# Side-chain swaps in a minibinder against a HEPN domain protein

The starting design is a 72-residue minibinder that lays two helices against a HEPN domain-containing protein from Bacteria candidate phyla. All structures and binding effects here are model predictions and may differ from experiment.

Target sequence: MDYKEVVMYWKKTAEHDFDTMLGLKKLKRYSDCLFFGHIVLEKILKALVVKITKKQSPRIHDLVRLHDLAKLNLSEEYILFLKEVNNFNIATRYPDFKLQFYQVCTRDFTEGYYKRIVALYEMLCQKLK

Starting binder: NLKPFTKAEQALFMRYLTRATALEKERFAALFDAVGEDDVSDEEHAEVEAYLDEEFAKMFKEMMKALKKLNQ

A model of the two together, with the target as the first chain:
Amino acid sequence: MDYKEVVMYWKKTAEHDFDTMLGLKKLKRYSDCLFFGHIVLEKILKALVVKITKKQSPRIHDLVRLHDLAKLNLSEEYILFLKEVNNFNIATRYPDFKLQFYQVCTRDFTEGYYKRIVALYEMLCQKLK
Amino acid sequence: NLKPFTKAEQALFMRYLTRATALEKERFAALFDAVGEDDVSDEEHAEVEAYLDEEFAKMFKEMMKALKKLNQ
Repeated sequence: MDYKEVVMYWKKTAEHDFDTMLGLKKLKRYSDCLFFGHIVLEKILKALVVKITKKQSPRIHDLVRLHDLAKLNLSEEYILFLKEVNNFNIATRYPDFKLQFYQVCTRDFTEGYYKRIVALYEMLCQKLK
Repeated sequence: NLKPFTKAEQALFMRYLTRATALEKERFAALFDAVGEDDVSDEEHAEVEAYLDEEFAKMFKEMMKALKKLNQ
């Protein structure tokens, strides 16, 4: 599969998961919503990594590493935000943390991250064009 | 009993998640440095994940003790 097909794969699966994230927010499934927020950012960043390197993206979940590999040079505020979103992946992938993460993800906690995830995802999609 | 965390409980939980995330990053970085990102086998990747499973279980036990202490 050539790299352009791999870019399109990551882009399309990110779009699918973004729709899922929106649905989870409407259903007030807050922890699941933020988990998909991480997945969506991971996938669009992987598309950008493949676009610039012309190689398969590494099998990692670290959004900051993917940002660096994509050579995006986003501001410090965005880098700190990606670090925070990384936590949502761990919280849901490992059963030990998952139940407590449901208790963390109140409406107010989730709303702040959700809005910033949507804005960043849309900006990254524009960079992929 | 899925009672929402207080701000203090939330902060404590997020501190442990930050430690867990840092450990995942550190271990995969070490693997990539040793093998090369393009050359990592499925088995090598799974070995790191098994290690992380074990370490995260330890962190979880520590965190639960700290949460209990916070609520006394």

The binder's Phe13, Leu17, Phe56 and Phe60 surround target Phe97, and its opening loop runs along target Gln103. Farther along, acidic binder residues form salt bridges with target Lys55, Arg59 and Arg65. Below, residues belong to the binder unless marked as the target's.

## Phenylalanine 5 to aspartate, methionine 64 to leucine

Phe5 rests on target Gln100, Gln103 and Val104, and Met64 on target Gln100. Under these swaps, predicted affinity goes down, so the starting design remains the running best. Neither new residue holds a contact, and Lys3 loses its backbone hydrogen bond to target Gln103. Aspartate may loosen the loop, though neither swap is tested alone.

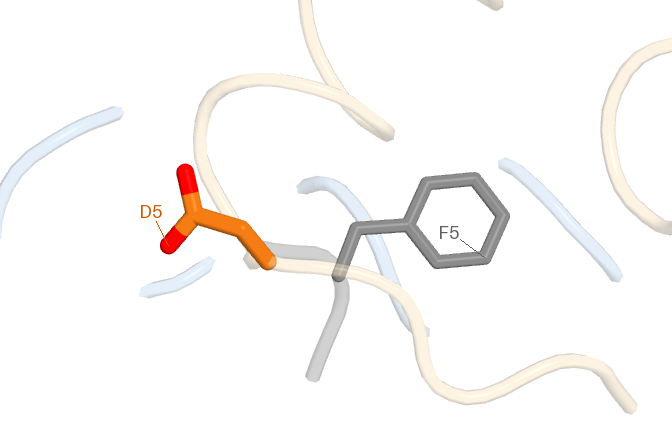
Phenylalanine 5 (gray, old binder overlaid on the new pose) to aspartate (orange), with no target residue (blue in other close-ups) near enough to draw. The close-ups each come from a single predicted structure, whose polar contacts are dashed; the text follows the consensus of the predictions, so the two can differ.

## Phenylalanine 5 to methionine, phenylalanine 56 to aspartate

Phe5 lies against target Gln103 and its neighbors, and Phe56 against target Ile90, Tyr94 and Phe97. This form is predicted to grip the target far less tightly and is dropped. It cannot be placed reliably, so its contacts are unknown. Burying a charge in a hydrophobic patch is a plausible cause.

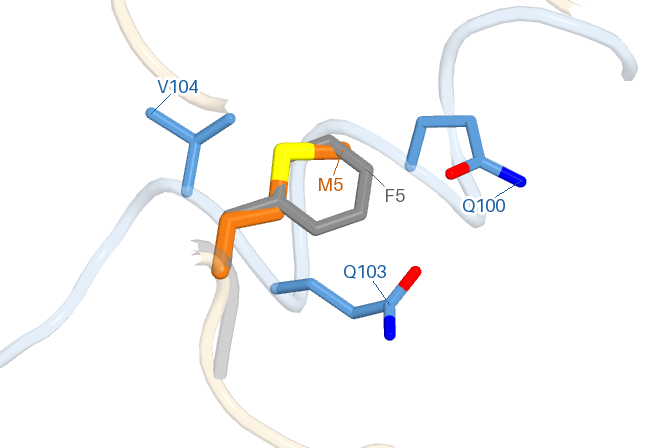
Phenylalanine 5 to methionine, with target Gln100, Gln103 and Val104.

## Glutamate 49 to aspartate

Glu49 only grazes target Arg93 and Tyr94. In the predictions, the variant performs about on par with the running best and is not kept. Asp49 makes no lasting contact, and there was probably little to lose.

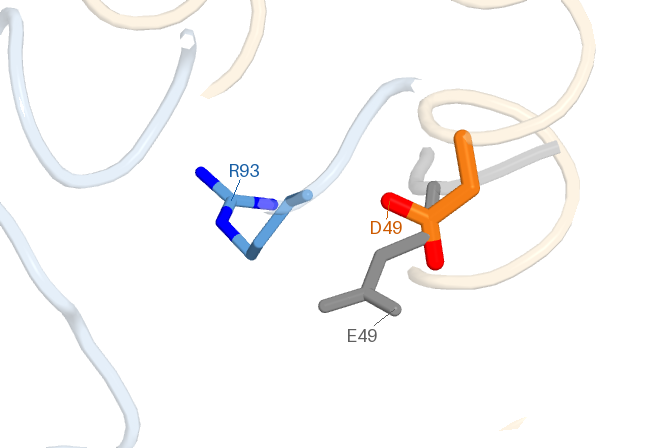
Glutamate 49 to aspartate, with target Arg93.

## Phenylalanine 5 to valine, aspartate 38 to threonine

Phe5 covers target Gln100, Gln103 and Val104, while Asp38 pairs with target Lys55. These swaps seem inconsequential for predicted binding and are left out. The binder shifts, Val5 touches only target Val104, and the salt bridge disappears. New hydrogen bonds to target Thr106 and Arg59 may compensate.

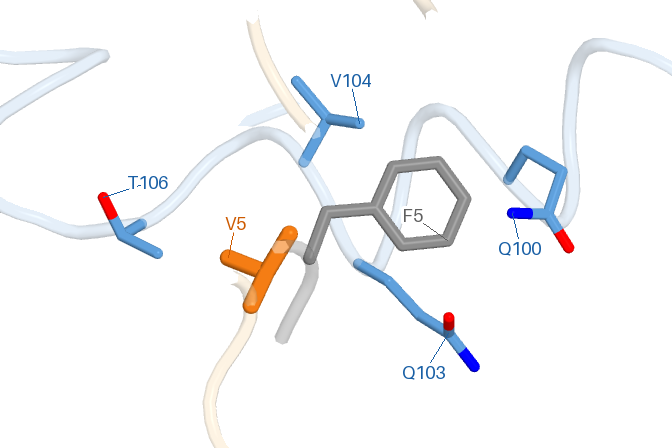
Phenylalanine 5 to valine, with target Gln100, Gln103, Val104 and Thr106.

## Leucine 2 to phenylalanine

Leu2 touches target Leu99, Tyr102 and Gln103. Predicted binding after the swap remains comparable, and leucine stays. The ring meets the same residues, suggesting that either hydrophobic side chain serves.

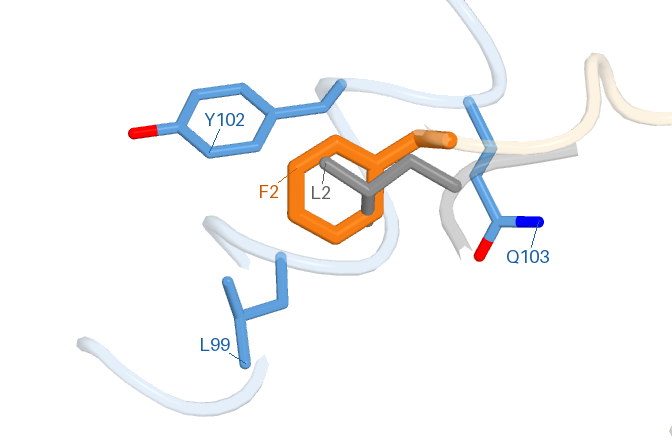
Leucine 2 to phenylalanine, with target Leu99, Tyr102 and Gln103.

## Lysine 3 to glutamate

Lys3 hydrogen-bonds through its backbone to target Gln103. For this swap, the prediction is essentially unchanged binding, and lysine stays. Glu3 keeps the bond, which probably depends little on side-chain charge.

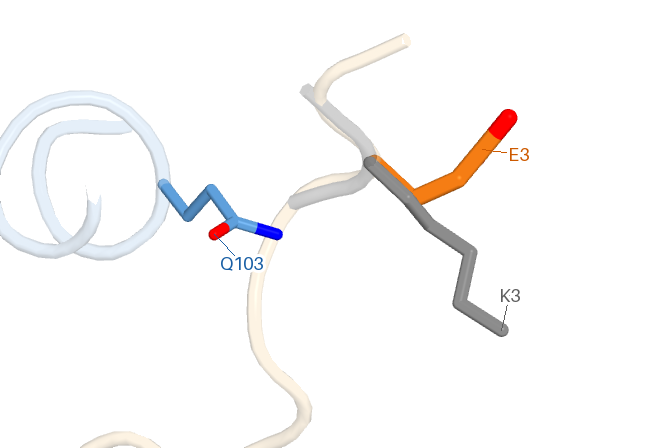
Lysine 3 to glutamate, with target Gln103.

## Phenylalanine 13 to tyrosine, threonine 21 to isoleucine

Phe13 nestles among target Phe97, Gln100, Phe101 and Val104, and Thr21 hydrogen-bonds to target Asn87. Under these swaps, computed affinity falls, and both are dropped. Tyr13 adds a hydrogen bond to the backbone of target Phe97, and Ile21 touches target Asn87 and Ile90. However, positions 18 and 21 both lose their hydrogen bonds to that asparagine, which may outweigh the gains.

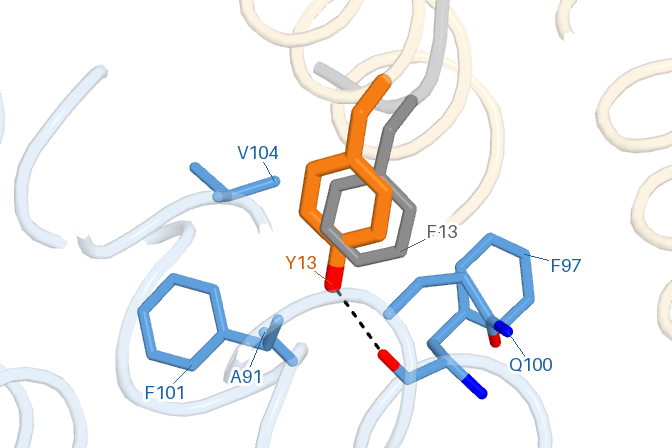
Phenylalanine 13 to tyrosine, with target Phe97, Gln100, Phe101 and Val104.

## Alanine 29 to aspartate

Ala29, on the first helix, has no stable contact with the target. The aspartate form is predicted to grip far more tightly and becomes the running best. Asp29 forms a salt bridge with target Arg65, which also gains a bridge to Asp33 and packing from Phe32. Engaging this arginine apparently outweighs any repulsion from nearby target Asp62.

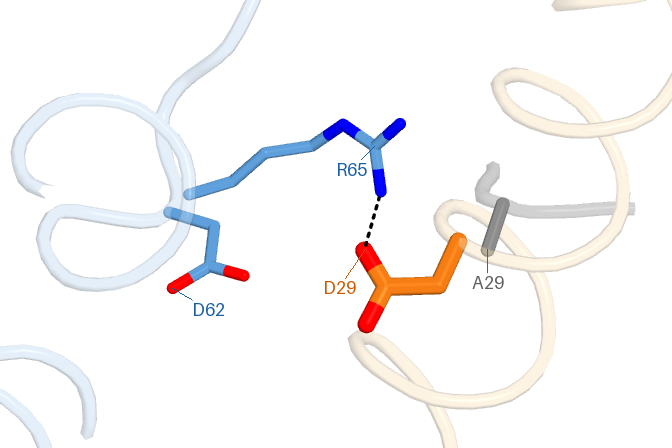
Alanine 29 to aspartate, with target Asp62 and Arg65.

## Phenylalanine 5 to histidine

Phe5 still lies over target Gln100, Gln103 and Val104. The variant is modelled as roughly level with the running best and is not adopted. His5 keeps the backbone hydrogen bond to target Gln103 and adds a bond to target Gln100, so a polar ring seems adequate.

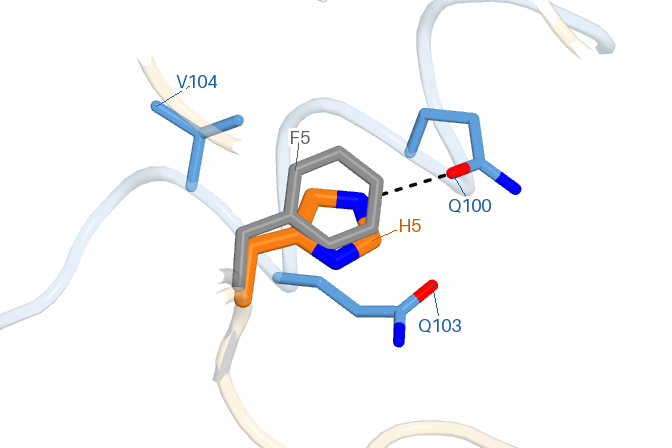
Phenylalanine 5 to histidine, with target Gln100, Gln103 and Val104.

## Phenylalanine 5 to tyrosine, methionine 64 to glutamine

Both original residues touch target Gln100. Placed in the running best, the pair appears neutral for predicted binding and is not retained. Tyr5 preserves the ring's contacts and hydrogen-bonds to target Gln100, while Gln64 disengages. The methionine's contact may be minor, or its loss offset.

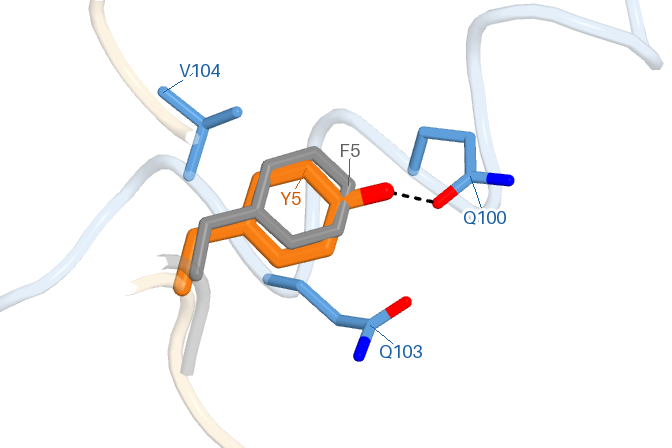
Phenylalanine 5 to tyrosine, with target Gln100, Gln103 and Val104.

## Lysine 3 to glutamate, leucine 17 to alanine

The Lys3 backbone bonds to target Gln103, and Leu17 sits among target Asn87, Ile90, Ala91 and Phe97. Predicted binding deteriorates sharply, and the variant is discarded. Glu3 keeps its bond, but Ala17 reaches only target Asn87 and the binder shifts. Since the glutamate alone was neutral earlier, lost hydrophobic packing at position 17 is the likely cause.

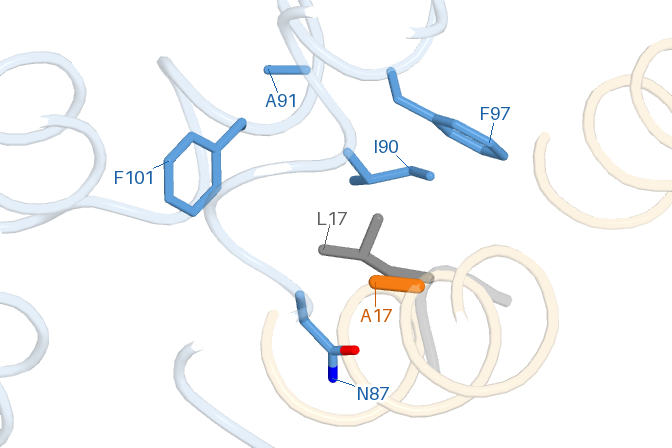
Leucine 17 to alanine, with target Asn87, Ile90, Ala91 and Phe97.

## Leucine 17 to threonine

Leu17 fills that same largely hydrophobic site from the first helix. The prediction here is weaker binding, so leucine stays. Thr17 hydrogen-bonds to target Asn87 and still touches target Phe97, but loses target Ile90 and Ala91. A polar bond apparently cannot replace that packing.

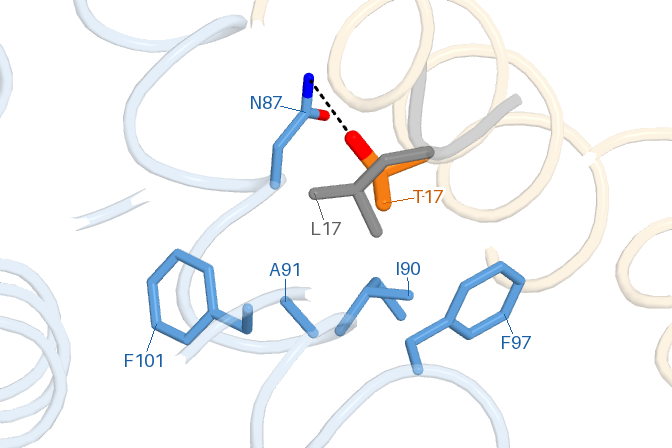
Leucine 17 to threonine, with target Asn87, Ile90, Ala91 and Phe97.

## Phenylalanine 5 to lysine, phenylalanine 60 to asparagine

Both rings touch target Gln100, and Phe60 also meets target Asp96. Under these swaps, expected affinity drops, and neither is kept. Lys5 makes contacts like those of the tolerated histidine, while Asn60 hydrogen-bonds to target Asp96 and leaves target Gln100. Losing the ring at position 60 may be the cost, though lysine's charge could contribute.

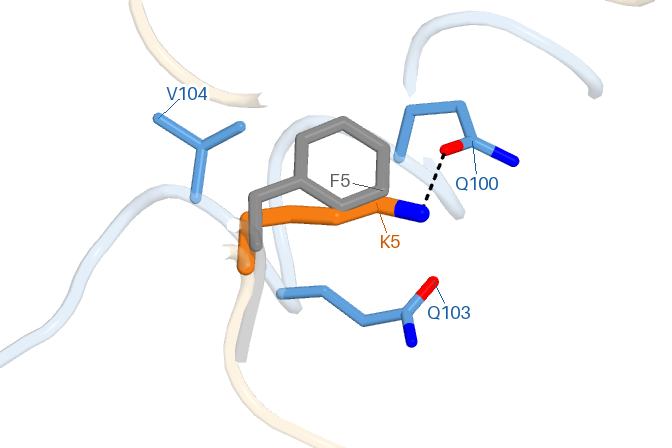
Phenylalanine 5 to lysine, with target Gln100, Gln103 and Val104.

## Leucine 17 to isoleucine, methionine 59 to isoleucine

Leu17 contacts target Asn87, Ile90, Ala91 and Phe97, whereas Met59, on the second helix, has no steady partner. This form is predicted to hold the target more tightly, and both swaps join Asp29 in the running best. Ile17 keeps leucine's contacts, and Ile59 reaches target Phe97. Together they may enclose that ring more snugly, but their contributions cannot be separated.

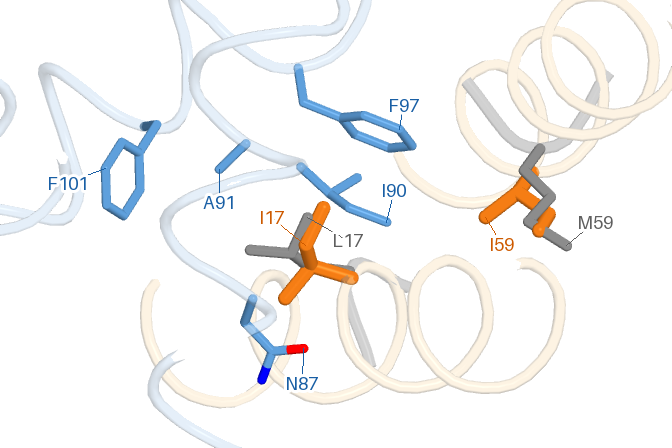
Leucine 17 and methionine 59 to isoleucine, with target Asn87, Ile90, Ala91 and Phe97.

## Phenylalanine 56 to tyrosine

Phe56 presses against target Ile90, Tyr94 and Phe97. In the predictions, the variant performs worse than the running best and is set aside. Tyr56 loses target Phe97, and Lys25 loses its salt bridge to target Asp62. The added hydroxyl probably suits this hydrophobic patch poorly.

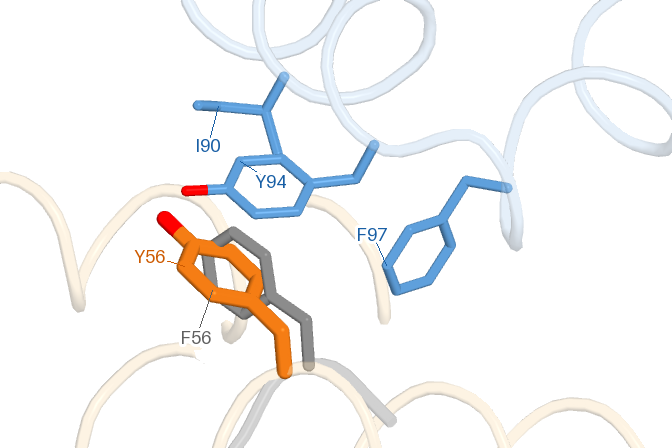
Phenylalanine 56 to tyrosine, with target Ile90, Tyr94 and Phe97.

## Phenylalanine 13 to glutamate, alanine 20 to methionine

Phe13 now touches target Ala91, Phe97, Gln100, Phe101 and Val104, and Ala20 touches target Phe97. The pair seems unfavorable to predicted binding and is dropped. Glu13 retains only target Gln100 and Val104. Met20 reaches target Ile90 and Phe97, while Ile17 loses the former and Phe56 and Ile59 the latter. Both lost aromatic packing and crowding could contribute.

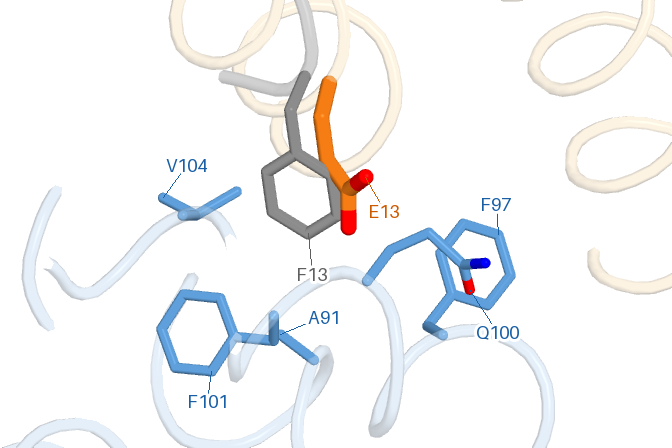
Phenylalanine 13 to glutamate, with target Phe97, Gln100, Phe101 and Val104.

## Glutamate 24 to asparagine, histidine 45 to tyrosine

Glu24 touches target Ile90 and forms a salt bridge with target Arg93, while His45 hydrogen-bonds to target Arg59. Predicted binding improves, and both swaps are carried forward. Asn24 still touches target Ile90 and Tyr45 lies against target Arg59, but both polar interactions are gone. The contacts do not explain the gain.

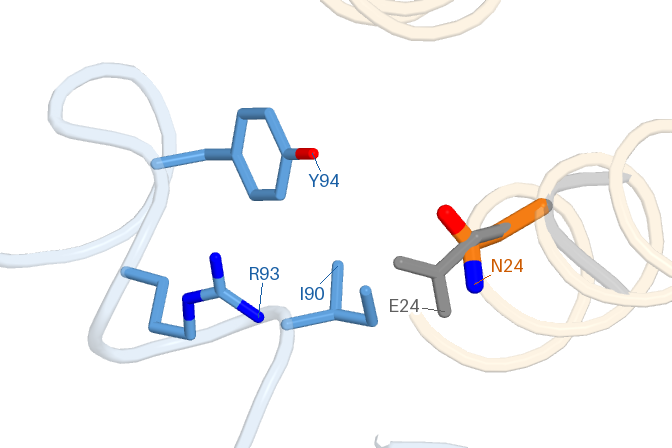
Glutamate 24 to asparagine, with target Ile90, Arg93 and Tyr94.

## What the target favors

The best design overall carries Ile17, Asn24, Asp29, Tyr45 and Ile59. It is predicted to bind far better than the start, with a confidently modelled interface.

Final binder: NLKPFTKAEQALFMRYITRATALNKERFDALFDAVGEDDVSDEEYAEVEAYLDEEFAKIFKEMMKALKKLNQ

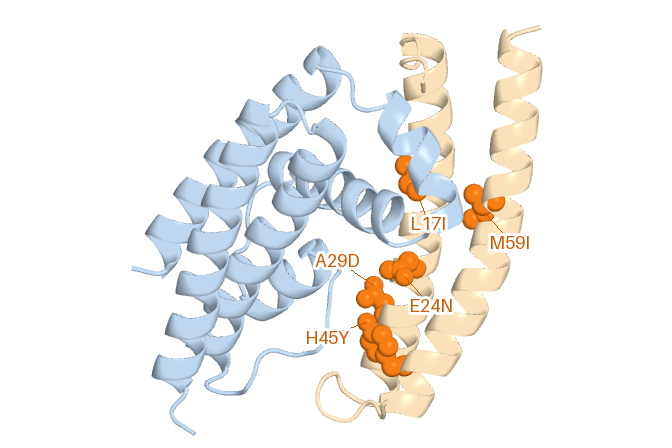
The final complex, with the target pale blue, the binder pale orange and side chains that differ from the start as orange spheres.

The predictions favor a hydrophobic core around target Ile90 and Phe97: leucine or isoleucine at binder position 17, phenylalanine at 56 and, judging from paired swaps, phenylalanine at 13 and 60 and isoleucine at 59. Beside this core, they strongly favor aspartate at 29, facing target Arg65. Asn24 and Tyr45 are favored as a pair, and the threonines at 18 and 21 that bond to target Asn87 may be worth preserving.

Positions 2, 3 and 49 tolerate the swaps tried, and position 5 accepts several side chains, although both variants with a charge there fare worse. The predictions argue chiefly against a small or polar residue at 17, a hydroxyl at 56 and, less certainly, charged or polar replacements for the core's aromatic rings.